# Nanobody substitutions against a DUF3421 domain-containing protein

The target is a DUF3421 domain-containing protein from Araneoidea.

Target sequence: MANARRIDPPCSPPDCPWVSMTSSSPKPKNAVYFNGKLHGDEAYIGRVYDDGCYLVGTAIPSKKKCIYLNKRLEIKSTDTYDILTCDCGNPLDFLPMGLDSNLLFVAGGDEDDCLYCSRVVDGENTYYGWADKAINTVYIPRESSVGPNKLKRDFCITDP

Starting nanobody, numbered sequentially along the chain: ELQLVESGGGLVQAGGSLTVSCAASGFTISTYNLGWSRQAPGKERELVAYIYKWGATIYEDTVKGRFTISRDNAKNTLYLQMNSLKPEDTAMYYCARYSNLGNGDSYWGQGTQVTVSG

In silico complex, binder last:
């Protein structure tokens, strides 16, 4: 049993609610979708509460799971996660990592730290993960001996 | 009153080992993300190793397997153990405390010189 206090990150946008998912939950019709696929399955922005922190991952509702990199940088999979939805159109977009913007979407973290949503595209595969802006690093659930630094790395933003 | 003081640098032969230390005062290191960066003459400062407040570590590709970042919370001190040193590791090594809010603010020490000969 987890005895963690669940504290929302301080910077969540107001119009894109997270919807709780279990293995029996259907994909919400208003789930945010950027046409990404992971190994042929539709890939969505998810988050997992793990060890006191919300961590962005790649939700695959067709497989009833979200995969993510945990705080120890280990790839994990869970059927208990949140999926990002938007009620009034999609106000989100992606900018290349390294562009300065005050519109960055804070999708994770804890009471002290904001973590950003990231997207990495590797061939036909799209991964969503969390990012640490302070060191310009992304964490995606991708098994590879080569890190994502050579790949296109995007931050999620809110569109005004 | 916030201070980060690096020490332990020096001259070492290629293949050797060296540990650099960063004594922190004015804050508790266990509640912050911390890192080591280095800057060689004529080059930009580059992140070498980073440790999250929760303990996870990351390393720059060319130092993986040779360098180890660690901390001693009781002594309020950050360490970088450097093994199998190469001449290209020659640089001024800086420790840093990173912002808890992810906004890019950081505090830096004055640095300690590591010179690898041979």
């Amino acid at each position: 049993m987890a005895n963690a206090r669940r504290i929302d990150p301080p910077c969540s946008p107001p119009d894109c609610p997270w919807v709780s998912m279990t293995s029996s939950s259907p994909k919400p019709k208003n789930a945010v979708y950027f046409n990404g696929k992971l190994h042929g399955d539709e890939a969505y922005i998810g988050r997992v509460y793990d060890d006191g922190c919300y961590l962005v991952g790649t939700a695959i509702p067709s497989k009833k799971k979200c995969i993510y990199l945990n705080k120890r940088l280990e790839i994990k999979s869970t059927d208990t996660y949140d999926i990002l939805t938007c009620d009034c159109g999609n106000p989100l977009d992606f900018l290349p990592m390294g562009l300065d913007s005050n519109l960055l979407f804070v999708a994770g973290g804890d009471e002290d730290d904001c973590l950003y949503c990231s997207r990495v595209v590797d061939g036909e595969n799209t991964y969503y993960g969390w990012a640490d802006k302070a060191i310009n690093t992304v964490y995606i659930p991708r098994e590879s001996s080569v890190g994502p630094n050579k790949l296109k790395r995007d931050f999620c933003i809110t569109d005004p | 009153e916030l201070q980060l003081v690096e020490s332990g640098g020096g001259l070492v032969q290629a293949g050797g080992s060296l540990t650099v230390s960063c004594a922190a005062s004015g804050f508790t290191i266990s509640t912050y993300n911390l890192g080591w960066s280095r800057q060689a003459p004529g080059k930009e400062r580059e992140l070498v190793a980073y440790i999250y407040k929760w303990g996870a570590t990351i390393y720059e590709d060319t130092v993986k397997g040779r360098f180890t970042i660690s901390r001693d919370n009781a002594k309020n001190t950050l360490y970088l153990q450097m093994n199998s040193l190469k001449p290209e590791d020659t640089a001024m090594y800086y420790c840093a405390r990173y912002s808890n809010l992810g906004n890019g603010d950081s505090y830096w020490g004055q640095g300690t010189q590591v010179t690898v000969s041979g």

All structures and binding effects below are computed predictions, not measurements.

## p.Thr57Trp + p.Gly102Asp

Think of p.Thr57Trp + p.Gly102Asp as a large downgrade to predicted binding. In the starting binder, CDR2 Thr57 has no consistent target contact, and CDR3 Gly102 only grazes target Tyr116. The variant has no reliable bound model, so the contacts cannot say whether the added bulk or the charge is responsible. The starting sequence remains the template.

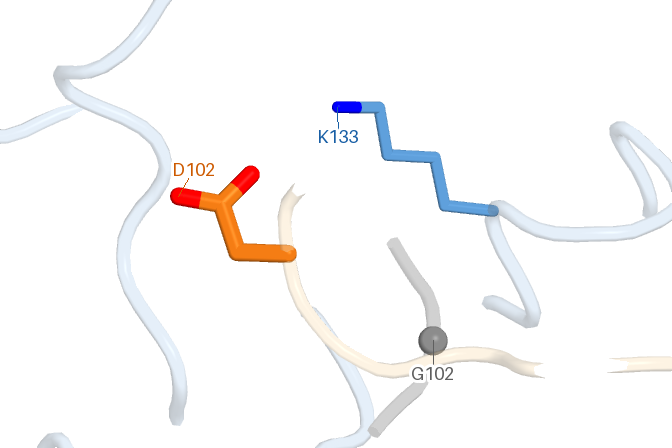
p.Gly102Asp on the earlier design's pose near target Lys133, with the old residue gray, the new one orange and the target blue. Dashes in these pictures mark polar contacts in a single prediction; the text counts only contacts that most of the models share.

## p.Tyr50Leu + p.Tyr98Val

Honestly, the p.Tyr50Leu + p.Tyr98Val mutant looks like a big step backward in the prediction. Binder Tyr50 in CDR2 hydrogen-bonds to target Asp132 and rests against Ile135, while binder Tyr98 in CDR3 covers target Ala134 and Ile135. The variant cannot be placed confidently. Both replacements are shorter and lack a hydroxyl, so either could undermine this patch.

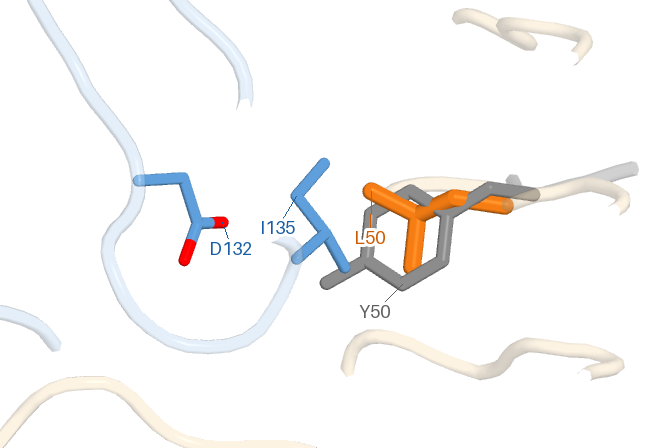
p.Tyr50Leu beside target Asp132 and Ile135.

## p.Gly102Trp + p.Ser106Asn

Predicted affinity class for p.Gly102Trp + p.Ser106Asn: greatly improved. Where glycine offered almost nothing, binder Trp102 lies against target Arg5 and Asn102 and hydrogen-bonds to the latter's backbone. CDR3 position 106 has no consistent contact before or after, so tryptophan is the likelier contributor, though it is not tested alone.

Elsewhere, binder Tyr50 and Trp54 gain packing against target Asp132 and Trp130, respectively, and the binder's Asn100 backbone bonds to target Tyr116. Binder Lys53 loses its salt bridge to target Asp113. This variant becomes the template.

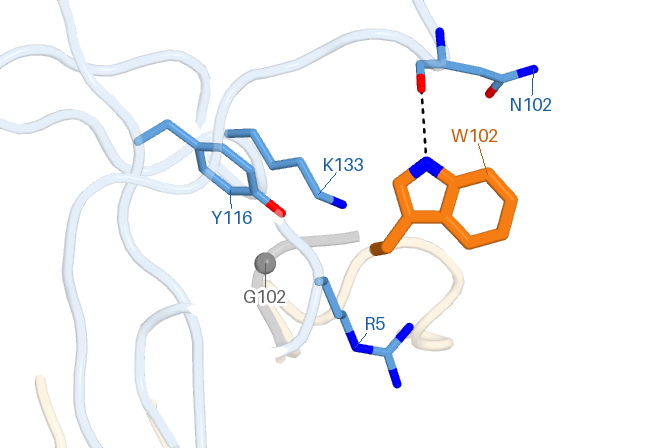
p.Gly102Trp, with the old binder laid onto the new pose, among target Arg5, Asn102, Tyr116 and Lys133.

## p.Tyr52Phe + p.Leu101Arg

The p.Tyr52Phe + p.Leu101Arg variant is expected to bind less tightly than the template. Binder Tyr52 in CDR2 hydrogen-bonds to target Asp132 and Tyr139. Phenylalanine packs against target Trp130 and Tyr139 but has no hydroxyl for those bonds. In CDR3, Arg101 forms a salt bridge with target Asp112, while Leu101's backbone bonds to target Asp113 and Lys133 disappear. The new charge pair apparently cannot make up for the lost hydrogen bonds.

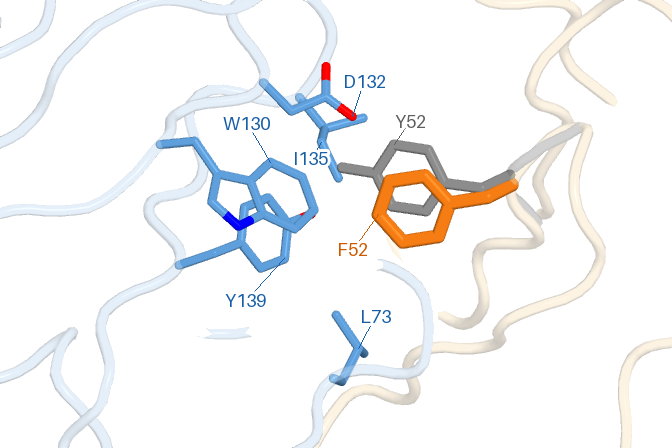
p.Tyr52Phe near target Trp130, Asp132 and Tyr139.

## p.Tyr50Asn + p.Asn100Phe

When you put p.Tyr50Asn + p.Asn100Phe into the binder, predicted affinity falls sharply. CDR3 Asn100 nestles against target Cys114, Tyr116 and Asp132, hydrogen-bonding to Asp132 and the backbones of Lys133 and Ala134. A phenyl ring cannot do an amide's bonding, and asparagine at binder position 50 probably lacks tyrosine's reach. No dependable complex emerges to show which matters more.

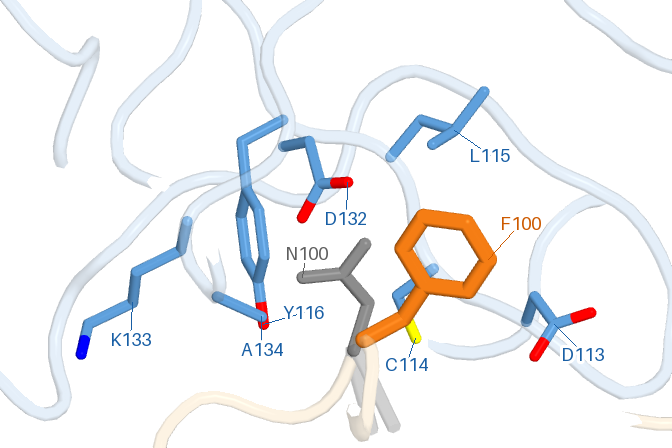
p.Asn100Phe among target Cys114, Tyr116, Asp132, Lys133 and Ala134.

## p.Leu34Met + p.Asp105Lys

Think of p.Leu34Met + p.Asp105Lys as an upgrade to modelled binding. Neither CDR1 position 34 nor CDR3 position 105 consistently touches the target, before or after, so the contacts do not explain the gain. Loop support or overall charge might be involved, but that is conjecture. Both substitutions join the template.

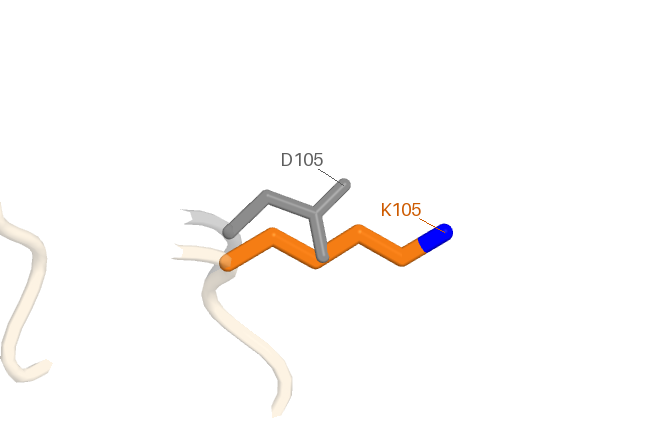
p.Asp105Lys, with no target residue close enough to draw.

## p.Trp54Glu + p.Tyr98Val

Honestly, p.Trp54Glu + p.Tyr98Val looks like a major setback for predicted binding. Binder Trp54 in CDR2 leans on target Lys71 and Trp130 and hydrogen-bonds to the Lys71 backbone. Glutamate might seem a natural partner for lysine, but it gives up the broad indole surface, while binder Val98 removes the ring covering target Ala134 and Ile135. The variant has no trustworthy placement, plausibly because of that lost packing.

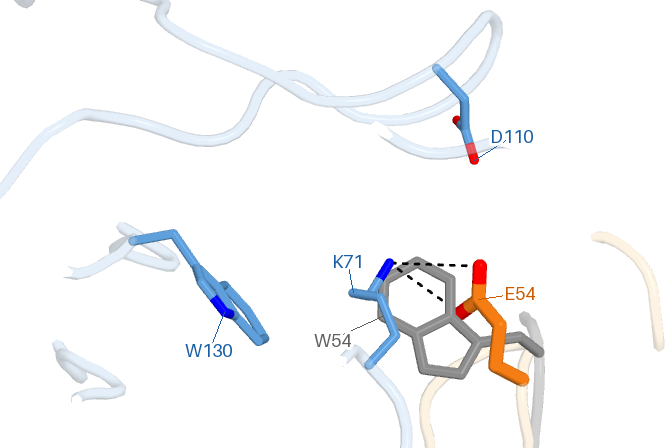
p.Trp54Glu beside target Lys71, Asp110 and Trp130.

## p.Tyr98Gln + p.Asn100Gly

Computed affinity class for p.Tyr98Gln + p.Asn100Gly: severely compromised. Binder Gln98 offers a flexible polar group to the target's nonpolar Ala134 and Ile135. Binder Gly100 removes the amide that bonds around target Asp132 and may also loosen CDR3. These are inferences from the template, since the variant's binding mode is unresolved.

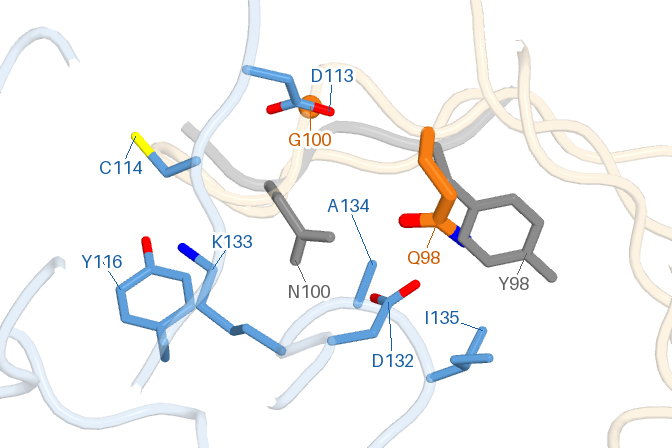
p.Tyr98Gln + p.Asn100Gly on the earlier design's pose, near target Tyr116, Asp132, Ala134 and Ile135.

## p.Tyr52Arg + p.Leu101Lys

By prediction, p.Tyr52Arg + p.Leu101Lys should bind less tightly than the template. Binder Arg52 makes salt bridges with target Asp113 and Asp132 but gives up tyrosine's contact with Tyr139. Binder Lys101 keeps the backbone bond to target Lys133 and loses the one to Asp113. Binder Trp54 also loses its bond to target Lys71. Matching the target's acids with positive charge seems to cost more here than it returns.

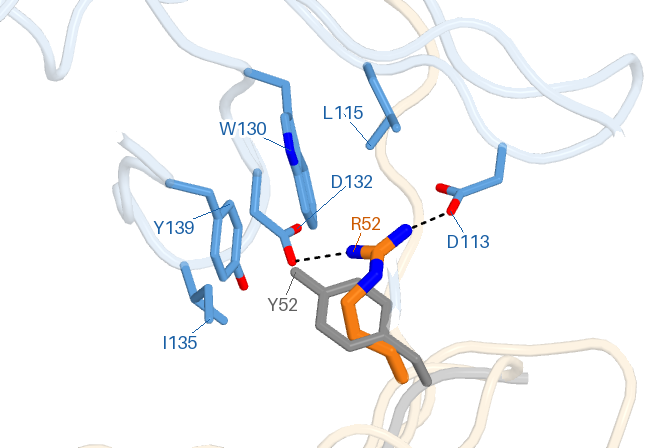
p.Tyr52Arg among target Asp113, Trp130, Asp132 and Tyr139.

## p.Asn33Phe + p.Ile58Met

With p.Asn33Phe + p.Ile58Met in the binder, modelled affinity falls. CDR1 Asn33 only brushes target Asp113 and Asp132, whereas Phe33 presses against Asp113, an unpromising partner for a nonpolar ring. In CDR2, Ile58's packing against target Tyr139 fades to a glancing contact with methionine. The backbones of binder Asn100 and Leu101 also stop bonding to target Asp113, which may add to the loss.

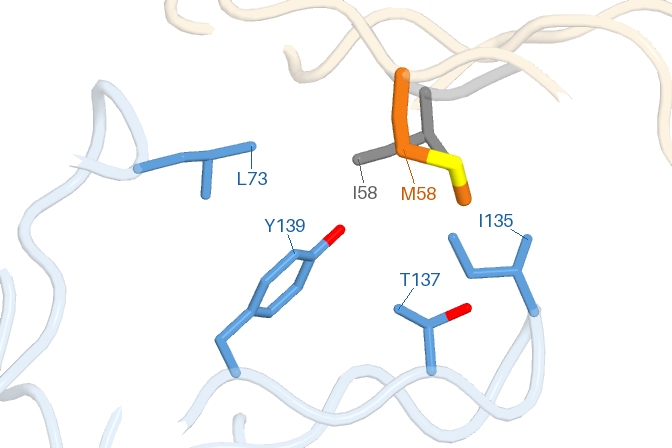
p.Ile58Met near target Leu73, Ile135, Thr137 and Tyr139.

## p.Asn33Gln + p.Trp54Gln

The entry for p.Asn33Gln + p.Trp54Gln is a large predicted regression from the template. No convincing bound arrangement is found. Binder Asn33 is marginal to the interface, so I suspect the loss of Trp54's packing against target Lys71 and Trp130. Glutamine can donate a hydrogen bond but cannot replace a ring, although the pair does not isolate that effect.

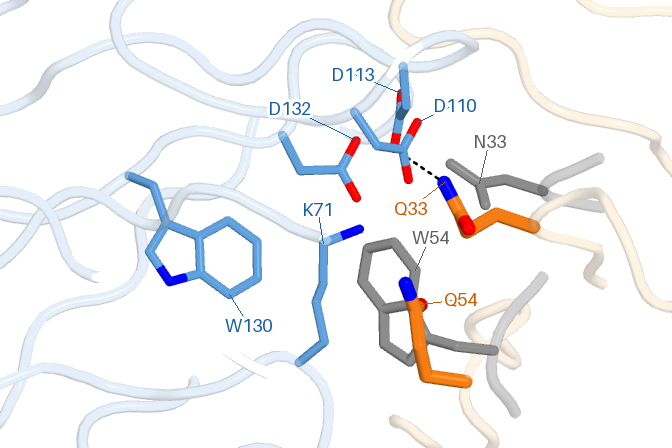
p.Asn33Gln + p.Trp54Gln near target Lys71, Asp113, Trp130 and Asp132.

## p.Trp54Gln + p.Trp102Thr

Think of p.Trp54Gln + p.Trp102Thr as a steep downgrade to expected binding. The binder loses one indole against target Lys71 and Trp130 and another against target Asn102, and the complex cannot be modelled with confidence. Every variant replacing Trp54 fares badly, which suggests it is an anchor, though each carries a second substitution.

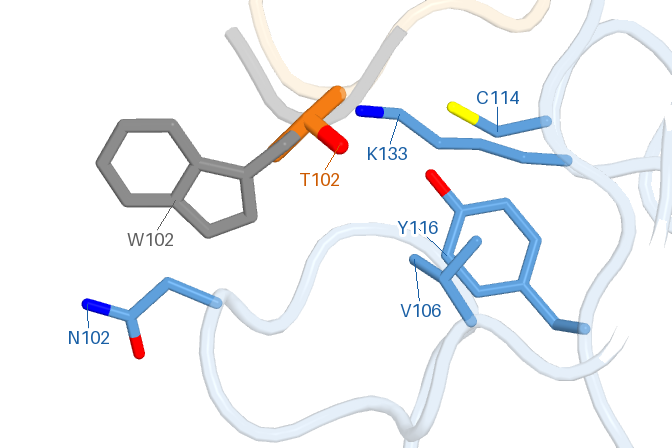
p.Trp102Thr beside target Asn102, Val106, Tyr116 and Lys133.

## p.Tyr52Leu + p.Leu101Ser

Honestly, the p.Tyr52Leu + p.Leu101Ser mutant looks like a long step backward in computed binding. Binder Leu52 reaches target Trp130 but loses tyrosine's bonds and packing with Asp132 and Tyr139. Binder Ser101 merely skims target Asp113 and Tyr116, without leucine's backbone bonds to Asp113 and Lys133. A side chain may thus matter by positioning the backbone, even when it makes little contact itself.

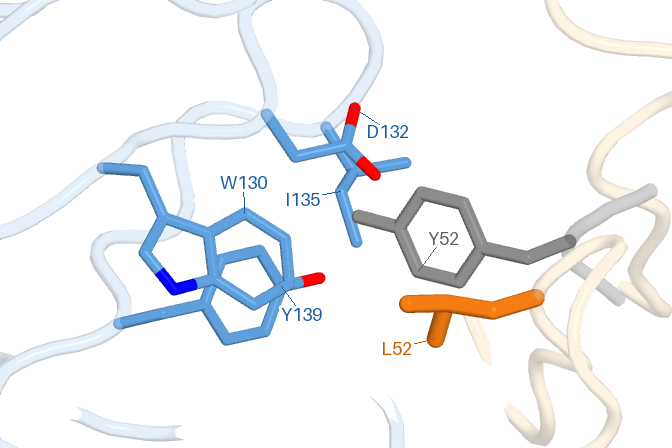
p.Tyr52Leu among target Trp130, Asp132, Ile135 and Tyr139.

## p.Tyr50Arg + p.Asn100Glu

Predicted affinity class for p.Tyr50Arg + p.Asn100Glu: heavily compromised. Binder Tyr50 and Asn100 both hydrogen-bond to target Asp132. Arginine could in principle pair with that acid, but glutamate would bring a like charge close to it and cannot donate hydrogen bonds as asparagine does. With no credible bound geometry, repulsion remains only a possible cause.

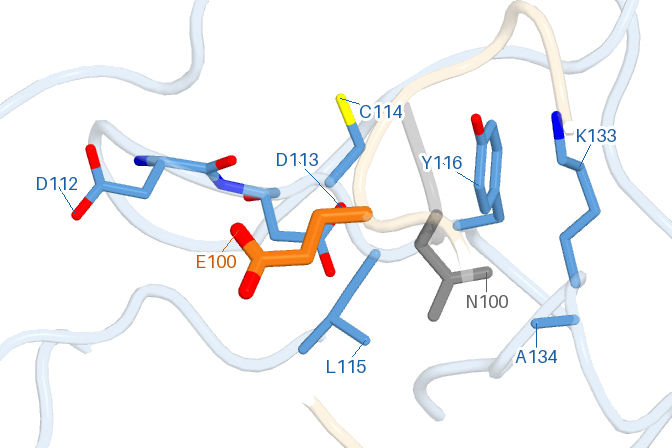
p.Asn100Glu on the earlier design's pose, near target Asp113, Cys114, Tyr116 and Lys133.

## p.Trp102Pro

When you put p.Trp102Pro into the binder, predicted affinity rises. Tryptophan's contacts with target Asn102 disappear, and the backbone of binder Pro102 hydrogen-bonds to target Lys133 instead. As a single substitution, this shows that the indole is dispensable in the model. Proline's compact nonpolar ring may fit the site while holding CDR3 in a useful shape. Pro102 enters the template.

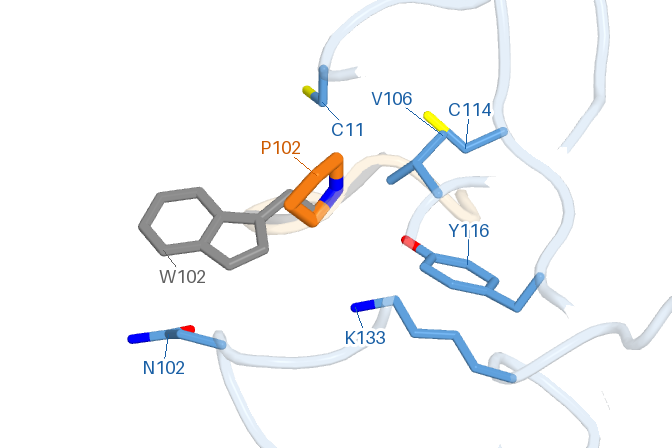
p.Trp102Pro near target Asn102, Val106, Tyr116 and Lys133.

## p.Tyr98Phe + p.Ser99Leu

Against this target, p.Tyr98Phe + p.Ser99Leu goes down as a large computed regression from the template. Binder Phe98 still covers target Ala134 and Ile135, and CDR3 Leu99, like serine, makes only slight contact. Those local changes hardly explain the size of the drop. The effect may be indirect: binder Asn100 loses its backbone bond to target Asp113 and trades packing on Cys114 for a backbone bond, while binder Trp54 stops packing against target Trp130.

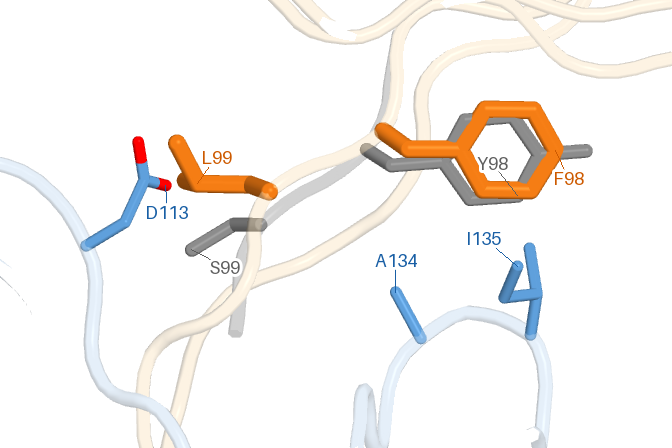
p.Tyr98Phe + p.Ser99Leu beside target Asp113, Ala134 and Ile135.

## p.Pro102Leu

The p.Pro102Leu variant is predicted to bind about as well as the template. Binder Leu102 packs against target Leu104, Val106 and Tyr116, and its backbone bonds to Tyr116 rather than Lys133. Meanwhile, binder Asn100 loses packing against target Cys114. The added hydrophobic contact may roughly offset what proline provides, so rigidity does not appear essential. The template keeps Pro102.

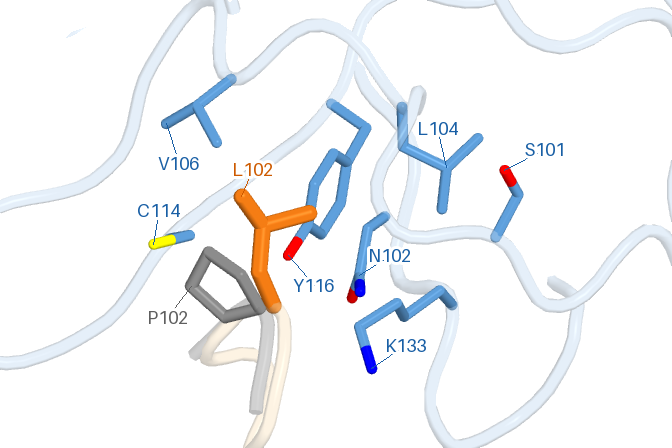
p.Pro102Leu among target Leu104, Val106, Tyr116 and Lys133.

## p.Ser99Lys + p.Asn106Ile

Think of p.Ser99Lys + p.Asn106Ile as a downgrade to predicted binding. Binder Lys99 gains a hydrogen bond to the target's Asp112 backbone, while binder position 106 only grazes target Ala134 either way. However, binder Tyr98 loses packing against target Ala134, and binder Asn100 rearranges its contacts, dropping its backbone bond to target Tyr116. The new bond may come at the price of shifting CDR3, and the template stays unchanged.

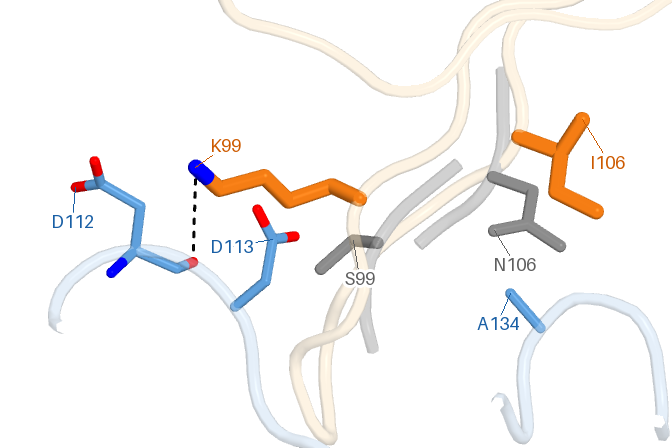
p.Ser99Lys + p.Asn106Ile near target Asp112, Asp113 and Ala134.

## p.Leu34Met + p.Gly102Pro + p.Asp105Lys + p.Ser106Asn

The best design overall carries these four substitutions. It has a confidently modelled interface and is predicted to bind far better than the start.

Final sequence: ELQLVESGGGLVQAGGSLTVSCAASGFTISTYNMGWSRQAPGKERELVAYIYKWGATIYEDTVKGRFTISRDNAKNTLYLQMNSLKPEDTAMYYCARYSNLPNGKNYWGQGTQVTVSG

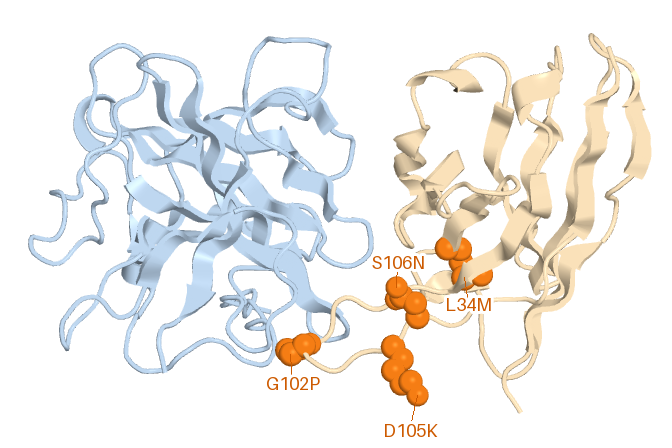
The whole final complex, with the target pale blue, the binder pale orange and side chains that differ from the start as orange spheres.

## What this target wants from a binder

The predictions favor aromatic packing around a hydrogen-bond network centered on target Asp132. Binder Tyr50, Tyr52 and Asn100 all bond to that acid, so the preferred side chains are hydroxyl-bearing rings at 50 and 52 and a small amide at 100. Around them, binder Trp54 covers target Lys71 and Trp130, and binder Tyr98 covers target Ala134 and Ile135. The binder's Leu47 and Ile58 add nonpolar contact with target Ile135 and Tyr139, respectively, and its Lys53 pairs with target Asp110.

In CDR3, the models favor a small serine at 99, leucine at 101 with its backbone bonds intact, and a nonpolar residue at 102, where proline beats tryptophan and leucine roughly matches proline. Binder Met34 and Lys105 help as a pair without steady target contact.

The predictions argue against stripping the interface aromatics, replacing Asn100, or chasing salt bridges at the expense of existing hydrogen bonds. The bridge from binder Lys53 to target Asp113, for example, returns in several variants that rank lower. Because these warnings come from paired substitutions, they support preserving the network as a whole more firmly than any one residue.